The starting design is a helical minibinder set against an Ig-like domain-containing protein from cichlid fish.

Target: MMVSYVSAMLSIHPDRSQFFWYDTITLSCEGTDNSGNWTLKRNTSIQTAESCISGWGVSNQTSCTIMDTYASDTGIYWCESDRGECSETINITVTYGVILESPALPVTEDETVTLFCYYKYDEESSATSNFSANFYKDGHLISTQPAGNLTFSAVSLSDEGFYKCEHPTKGQSAQSWMAVKSKGGLRPGVPNPSPRGPVSLQVLDLTLGQHT

Starting binder: MSQVGQLRELVQRFFQLAEQEGQMTEEMEELRIEIERELLEIEELDEEELEEMLEVFERLRETYKDHDEIKFQVMDIIAFLRRQLRRVRAARQ

Backbone model:
């Protein structure tokens, strides 16, 4: 089994996975160990495993900016090393109408997180959220919000899931995955000086972390 | 026929269907996708040609501003043309 490691992280600005057409999206590859050169790649309806350098965005070292997004930018994006290592992917949806704004990158347990339901009916209008919106988690209605946003005052691990929202008359957004990571961050091979876990002794055990 | 000539025929066919049908059809959607693929692959479109195409599609968007399906397909092509135009202009600097 490979130990947990981070070879590269894909980041996205703004931090969401759903966009209106004509939005600007910046994607970045960040390697934590400098183990190679990383490039941004994507699969869309018109491209397969295409590098940003080929021109779907403006490349700047480890970043790629898509100006004036359009529906054919919808797809799966990732960082790839010259050795073929791949980051986790981000699904990007570019559409008109209704979008959900939720973090595309993992949020930390106990953070305050607000989801927004936005609607835009043409490129000249501003996106609005001043409507009553339904919010769904994993296909189930969890809230109706008269001002178009849903706040988790302290997000928990059980809030991880697929979210979408719904405008009263204009339809539903696409789904977005919201990942939640623990505050502890550290796991552990190093017990505190009072070792425990399933074993009874105060023993430094570096083979695997504790079990539940 | 040149890649530019082929692209112009596709665009002309798309425009003709939009005027004839007044609503989105499967053939128009296939043409939009083909137009976008050709625009990705063509290297010889210059700034003036892109500006001319952009003007054509801007007129089409206005003509169909109340027909969401057609309007949004046209807006996809407009966004792509603006991206290509930006690329061409940047390369001249």
């Amino acid at each position: 089994m490979m130990v947990s490691y981070v070879s590269a992280m894909l980041s996205i600005h703004p931090d969401r996975s759903q966009f209106f057409w004509y939005d600007t999206i910046t994607l970045s590859c960040e390697g934590t160990d400098n183990s190679g050169n990383w490039t941004l790649k994507r699969n869309t309806s018109i491209q397969t495993a295409e590098s940003c350098i080929s021109g779907w965005g403006v490349s700047n070292q480890t970043s790629c900016t898509i100006m004036d997004t359009y529906a054919s930018d919808t797809g799966i994006y990732w960082c790839e090393s010259d050795r073929g290592e791949c980051s986790e992917t981000i699904n990007i949806t570019v559409t008109y109408g209704v979008i959900l704004e939720s973090p595309a990158l993992p949020v930390t347990e106990d953070e305050t997180v607000t989801l927004f339901c936005y609607y835009k009916y043409d490129e000249e209008s501003s996106a609005t959220s001043n409507f009553s919106a339904n919010f769904y988690k994993d296909g189930h209605l969890i809230s109706t919000q008269p001002a178009g946003n849903l706040t988790f005052s302290a997000v928990s691990l059980s809030d991880e899931g697929f979210y979408k929202c719904e405008h009263p008359t204009k339809g539903q957004s696409a789904q977005s995955w919201m990942a939640v990571k623990s505050k502890g961050g550290l796991r552990p091979g190093v017990p505190n000086p009072s070792p425990r876990g399933p074993v009874s002794l105060q023993v430094l055990d570096l083979t695997l972390g504790q079990h539940t | 026929m040149s890649q530019v000539g082929q692209l112009r025929e596709l665009v002309q066919r798309f425009f003709q269907l939009a005027e004839q049908e007044g609503q989105m059809t499967e053939e128009m959607e296939e043409l939009r996708i083909e137009i976008e693929r050709e625009l990705l692959e063509i290297e010889e479109l210059d700034e003036e040609e892109l500006e001319e195409m952009l003007e054509v599609f801007e007129r089409l968007r206005e003509t169909y501003k109340d027909h969401d399906e057609i309007k949004f397909q046209v807006m996809d092509i407009i966004a792509f043309l603006r991206r290509q135009l930006r690329r061409v202009r940047a390369a001249r600097q």

Binder helix 4 makes most of the contact. Its F72, M75, D76, A79 and F80 cover the target's aromatic loop residues W21, Y22, Y70 and Y96, while its R83 and R86 form salt bridges with target D73 and D68. Helix 2 lies against target I46, Q47 and S72.

All structures and outcomes here are computed, and no affinity is measured. Each round is compared with the parent, the best design so far. Swapped residues are always the binder's, and the residues they touch are the target's.

## Round 1

A79 rests against Y22 and Y70, and R87 against G55. Which way does A79→R/R87→A shift affinity?

Downward; affinity likely drops. The model cannot place the variant reliably. A long, charged arginine may crowd the rings that alanine fits beside, though either swap could be responsible.

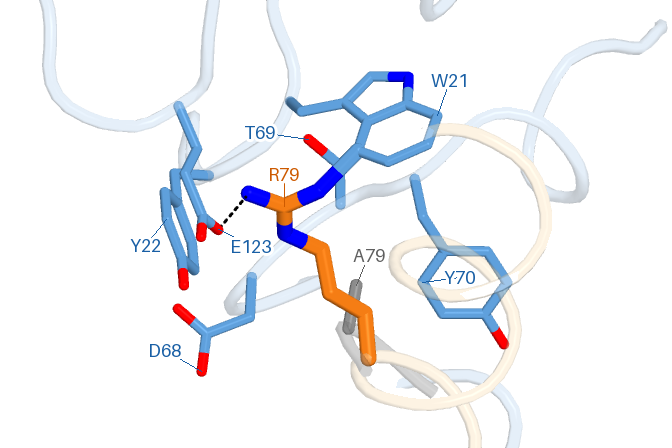
A79→R near target Y22 and Y70, with the old side chain gray, the new one orange and target residues blue. These views use one predicted model apiece and draw its polar contacts as dashes; the text follows the consensus of the predictions, so the two can differ.

## Round 2

F80 lies against Y70, while R82 only grazes Y22 and D68. Is F80→Q/R82→M likely to make the binder stickier?

No, binding is likely about unchanged. Q80 brushes I46, M82 finds no lasting partner, and binder A79 loses target Y22. Neither original side chain seems essential.

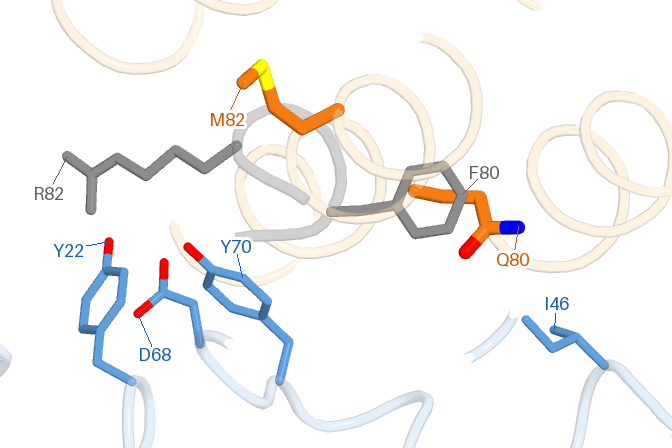
F80→Q/R82→M with target Y22, I46, D68 and Y70.

## Round 3

I33 skims I46. R83 leans on Y70 and pairs with D73, close to the like-charged R42. Does I33→Y/R83→Y raise binding?

It doesn't; predicted binding falls, and the docking becomes uncertain. Tyrosine cannot replace the salt bridge to D73, a plausible cost, though added bulk at 33 may also matter.

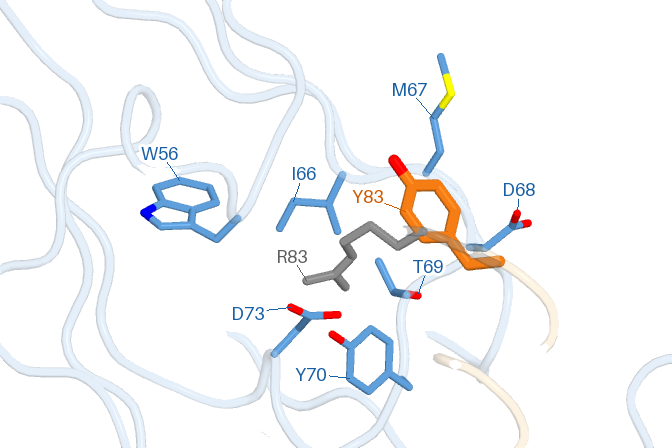
R83→Y with target W56, Y70 and D73.

## Round 4

E36 hydrogen-bonds to S72. D76 touches Y70 and hydrogen-bonds to the A71 backbone. With E36→S/D76→F, does the binder hold on any differently?

Yes, it is predicted to lose hold, and no dependable arrangement emerges. Serine may fall short of S72, and phenylalanine's side chain cannot hydrogen-bond, so both polar links may be lost.

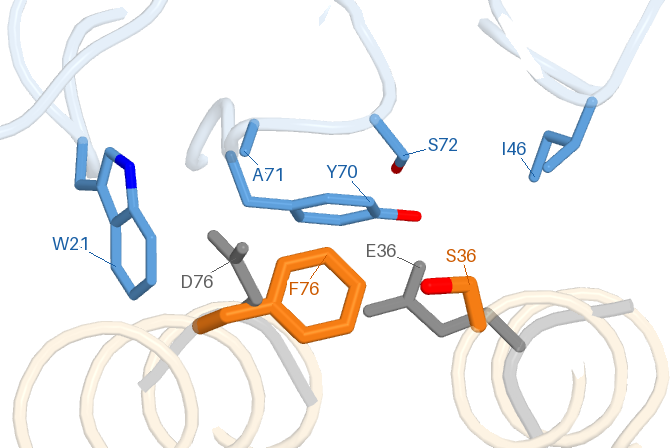
E36→S/D76→F with target Y70, A71 and S72.

## Round 5

M75 contacts W21 and E123, with a backbone hydrogen bond to Y22. R86 touches M67 and pairs with D68, and R87 meets G55. Will the target be bound less tightly after M75→I/R86→K/R87→K?

Yes, less tightly, the model predicts, and the placement is unreliable. Both lysines keep the positive charge, so shape may matter: isoleucine branches near the backbone, and lysine lacks arginine's broad tip.

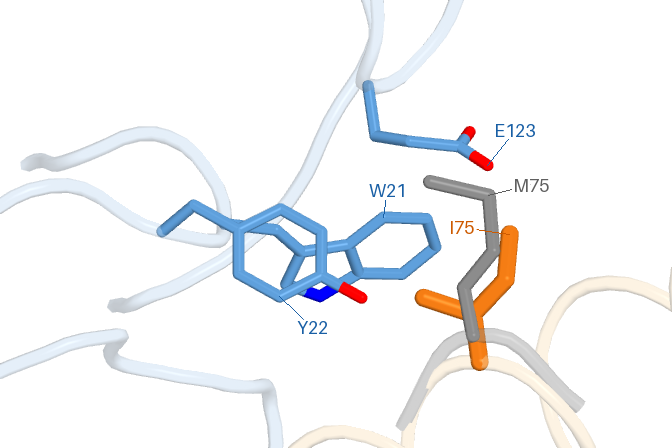
M75→I with target W21, Y22 and E123.

## Round 6

M75 sits against W21 and E123, its backbone bonded to Y22, and F80 lies on Y70. In which direction does M75→Y/F80→A move affinity?

Upward; affinity likely rises sharply, and this variant becomes the parent. Y75 and A80 keep the same partners, so the contacts alone do not explain the gain. Tyrosine may fit better beside W21, or alanine may relieve crowding at Y70.

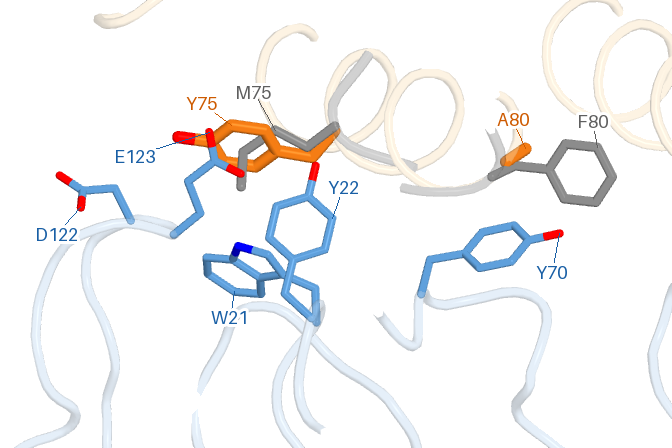
M75→Y/F80→A with target W21, Y22, Y70 and E123.

## Round 7

D76 meets Y70 and the A71 backbone, and R82 now forms a salt bridge with E123. Is D76→Y/R82→L likely to give a stickier binder?

No, likely far less sticky, with no trustworthy docking. Leucine gives up the charge pair, and tyrosine may not fit at 76 with these neighbors.

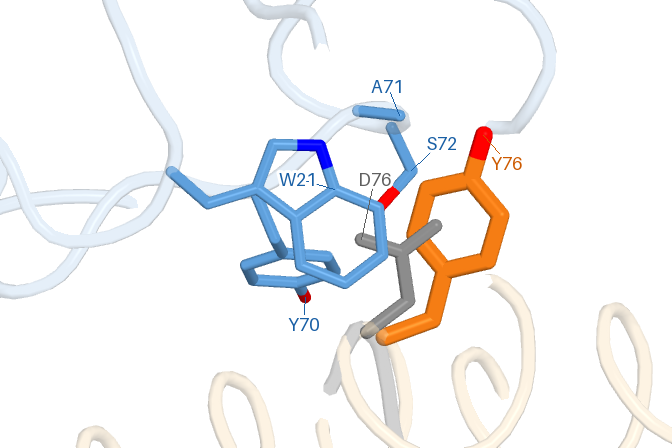
D76→Y with target W21, Y70, A71 and S72.

## Round 8

E36 touches Y70 and hydrogen-bonds to S72, while L40 lies against I46 and Q47. Does E36→D/L40→F strengthen binding?

It does, by prediction, and both swaps enter the parent. D36 keeps the S72 bond and touches I46, and F40 rests on Q47. Binder R37 loses target S45 and I46, and binder D76 loses its bond to target A71. A shorter acid and a flat ring may seat helix 2 better despite these losses.

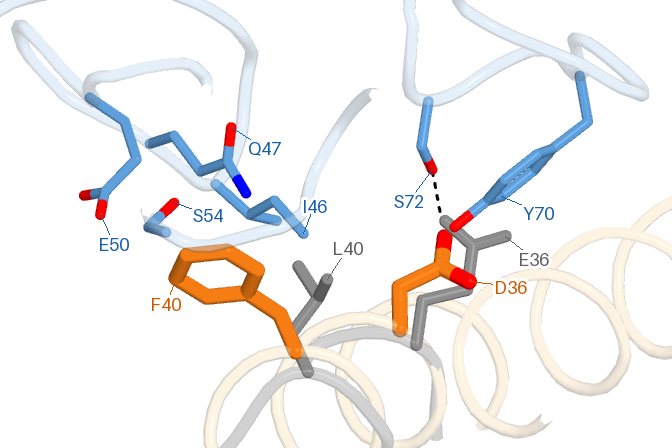
E36→D/L40→F with target I46, Q47, Y70 and S72.

## Round 9

F40 rests on Q47, while I33 and E44 have no regular partners. Does I33→E/F40→Q/E44→D change the binder's hold?

Yes, the predicted hold weakens. E33 touches I46, Q40 hydrogen-bonds to Q47 and Y70, and D44 stays unengaged. The new bonds may not repay the loss of the ring, or a charge beside nonpolar I46 may be costly.

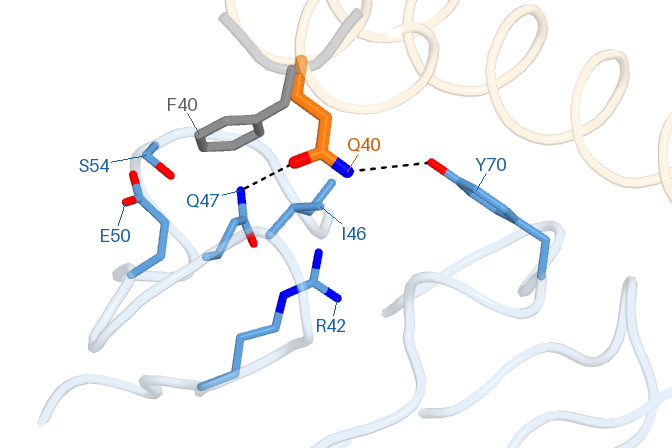
F40→Q with target I46, Q47 and Y70.

## Round 10

F40 contacts Q47, and F72 contacts Y96. Will F40→Q/F72→Y leave the target less tightly bound?

No, about equally tightly in the prediction, so the parent stays. Q40 hydrogen-bonds to Q47, Y72 keeps Y96 and adds a backbone hydrogen bond to it, and binder D36 gains a bond to target Y70. Such bonds may merely replace bonds to water.

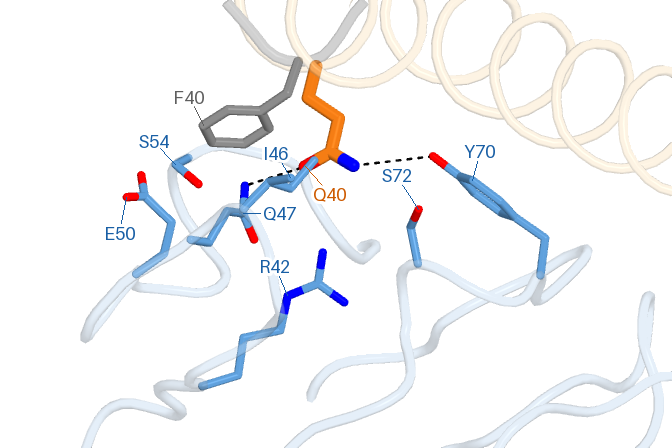
F40→Q with target Q47, Y70 and S72.

## Round 11

F40 lies on Q47, while Y75 touches E123 and bonds to Y22 through the backbone. Which way does F40→Q/Y75→M push affinity?

Downward; affinity likely drops. Q40 touches I46 and hydrogen-bonds to Q47 and Y70, and M75 meets W21, Y22 and E123. Binder D76 trades its bond to target Y96 for one to A71, and binder R83 loses target W56. Since F40→Q is tolerated in round 10, suspicion falls on removing the tyrosine.

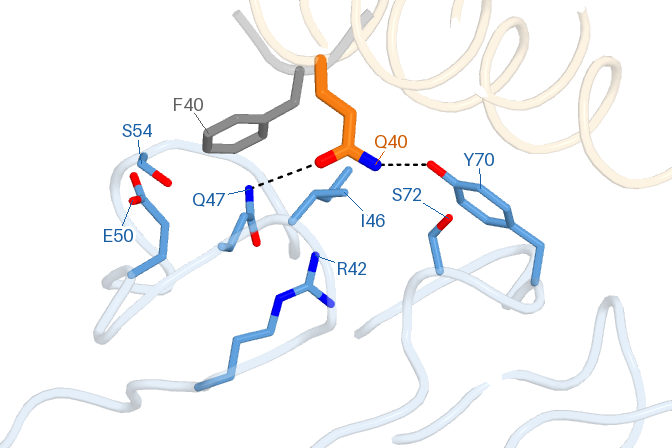
F40→Q with target I46, Q47, E50 and Y70.

## Round 12

R83 lies against W56 and Y70, hydrogen-bonds to the M67 and D68 backbone, and pairs with D73. R87 touches G55. Is R83→Y/R87→Y likely to add stickiness?

No, the binder is likely much less sticky, and its position is unresolved. Tyrosine probably cannot serve the charged and backbone partners of R83, though the swap at 87 may contribute.

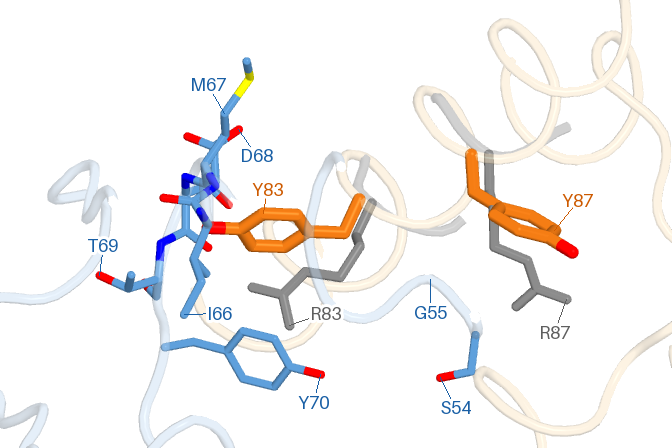
R83→Y/R87→Y laid onto the parent's pose, with target G55, M67, D68 and Y70.

## Round 13

F40 sits on Q47, and R83 links W56, Y70, D73 and the M67 and D68 backbone. Does F40→L/R83→K raise binding?

It doesn't; predicted binding falls steeply, without a credible docking. Earlier parents dock with L40, so lysine is the likelier cause. It keeps the charge but lacks arginine's flat array of hydrogen-bond donors.

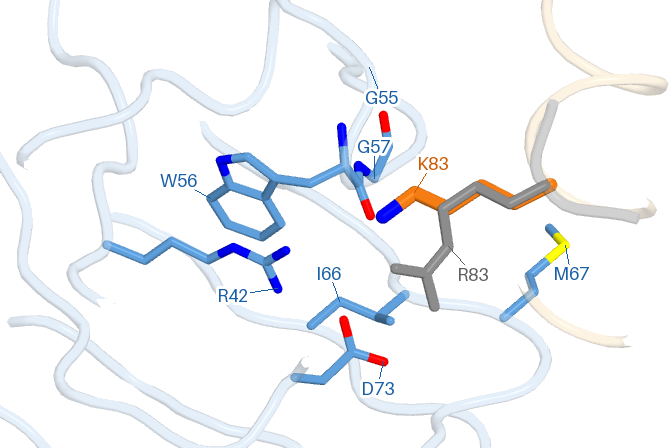
R83→K laid onto the parent's pose, with target W56, M67 and D73.

## Round 14

Y75 meets E123 and Y22, D76 touches Y70 and hydrogen-bonds to Y96, and A80 touches Y70. With Y75→R/D76→W/A80→L, does the binder hold on differently?

Yes, it is predicted to hold on better, and this becomes the parent. The pose shifts. R75 lies along Y22 and forms salt bridges with D68 and E123, W76 nestles among W21, Y22 and Y70, and L80 only grazes Y70. Binder R32 gains target W21 and binder K71 pairs with target E124, while binder R86 leaves target M67 and D68.

Charge pairing and aromatic burial plausibly work together. Other rings at 76 accompany predicted losses, so tryptophan may depend on its own shape or the new pose.

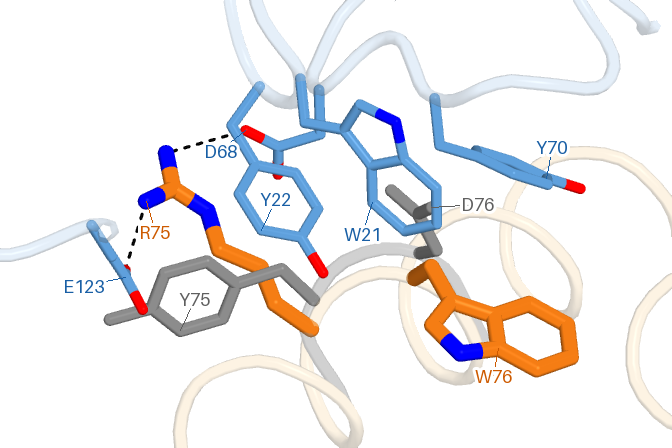
Y75→R/D76→W with the old binder laid onto the new pose, beside target W21, Y22, D68, Y70 and E123.

## Round 15

Binder M28 and binder D68 make no lasting contact, while R75 pairs with target D68 and E123. Will the target be bound less tightly after M28→L/D68→S/R75→M?

Yes, far less tightly by prediction, with no clear placement. Uncharged methionine cannot keep the salt bridges on which this pose probably relies.

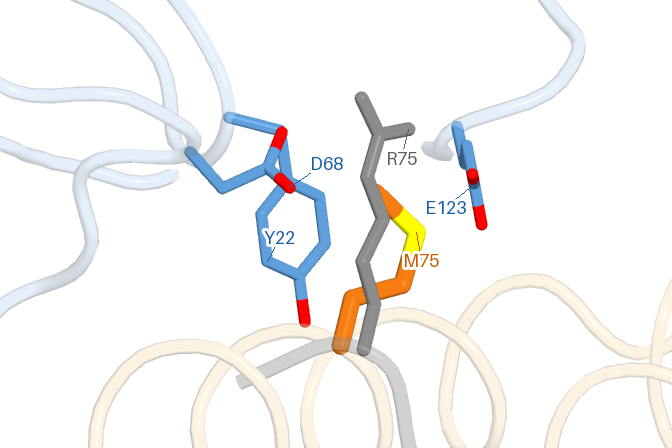
R75→M laid onto the parent's pose, with target Y22, D68 and E123.

## Round 16

D36 touches I46 and hydrogen-bonds to Y70 and S72, and R75 bridges D68 and E123 beside Y22. In which direction does D36→E/R75→I shift affinity?

Downward; affinity likely drops sharply, and the docking is uncertain. Earlier parents accommodate E36, which again points toward the lost charge at 75.

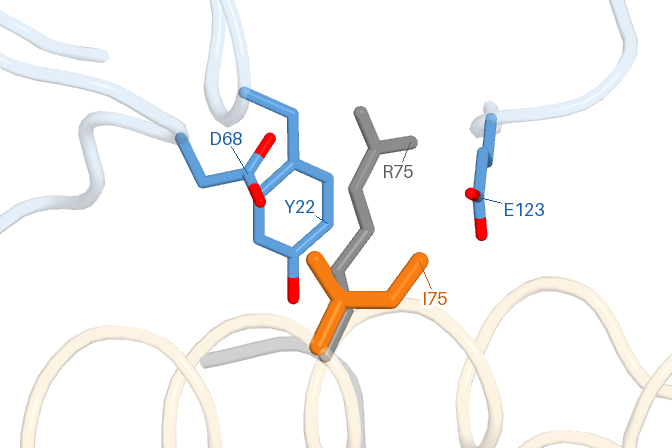
R75→I laid onto the parent's pose, with target Y22, D68 and E123.

## Round 17

F40 rests on Q47 and E50, and W76 sits among W21, Y22 and Y70. Is F40→E/W76→E likely to make the binder stickier?

No, likely much less sticky, and the model cannot settle on a position. Both rings give way to acids, which may be repelled by target E50 and D68.

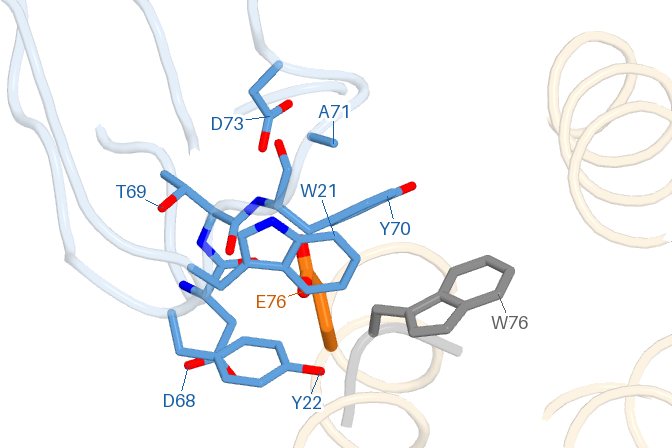
W76→E laid onto the parent's pose, with target W21, Y22, D68 and Y70.

## What the target wants

The best design comes from round 14 and differs from the start by E36→D/L40→F/M75→R/D76→W/F80→L. Its modelled interface is confident, and its predicted binding is far better than the starting design's.

Final binder: MSQVGQLRELVQRFFQLAEQEGQMTEEMEELRIEIDRELFEIEELDEEELEEMLEVFERLRETYKDHDEIKFQVRWIIALLRRQLRRVRAARQ

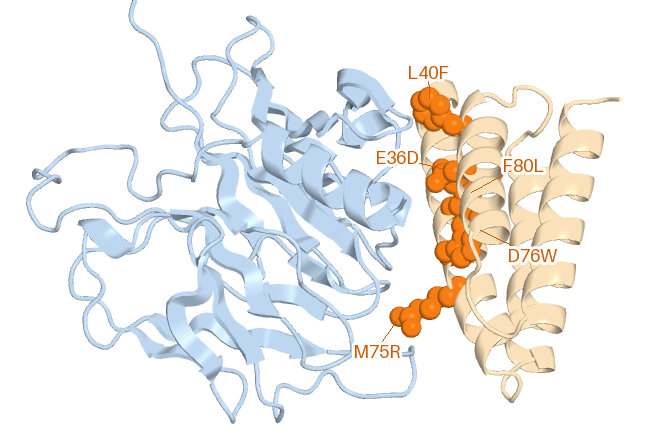
The whole final complex, target pale blue and binder pale orange, with side chains that differ from the start as orange spheres.

The predictions favor aromatic side chains at binder 72 and 76, here phenylalanine and tryptophan, against the target's W21, Y22, Y70 and Y96. They favor arginine on either side: binder R75 for target D68 and E123, and binder R83 for target D73 and the nearby backbone. On helix 2, they favor a short acid at 36 for target Y70 and S72, with a ring at 40 over target Q47 and E50. Binder 79 seems best left small, while 80 tolerates varied side chains.

They argue against replacing R83, even with lysine, removing the charge at 75 in the final pose, or putting glutamates at 40 and 76. Extra hydrogen bonds alone promise no gain. Because every round combines swaps, each single-position preference remains an inference.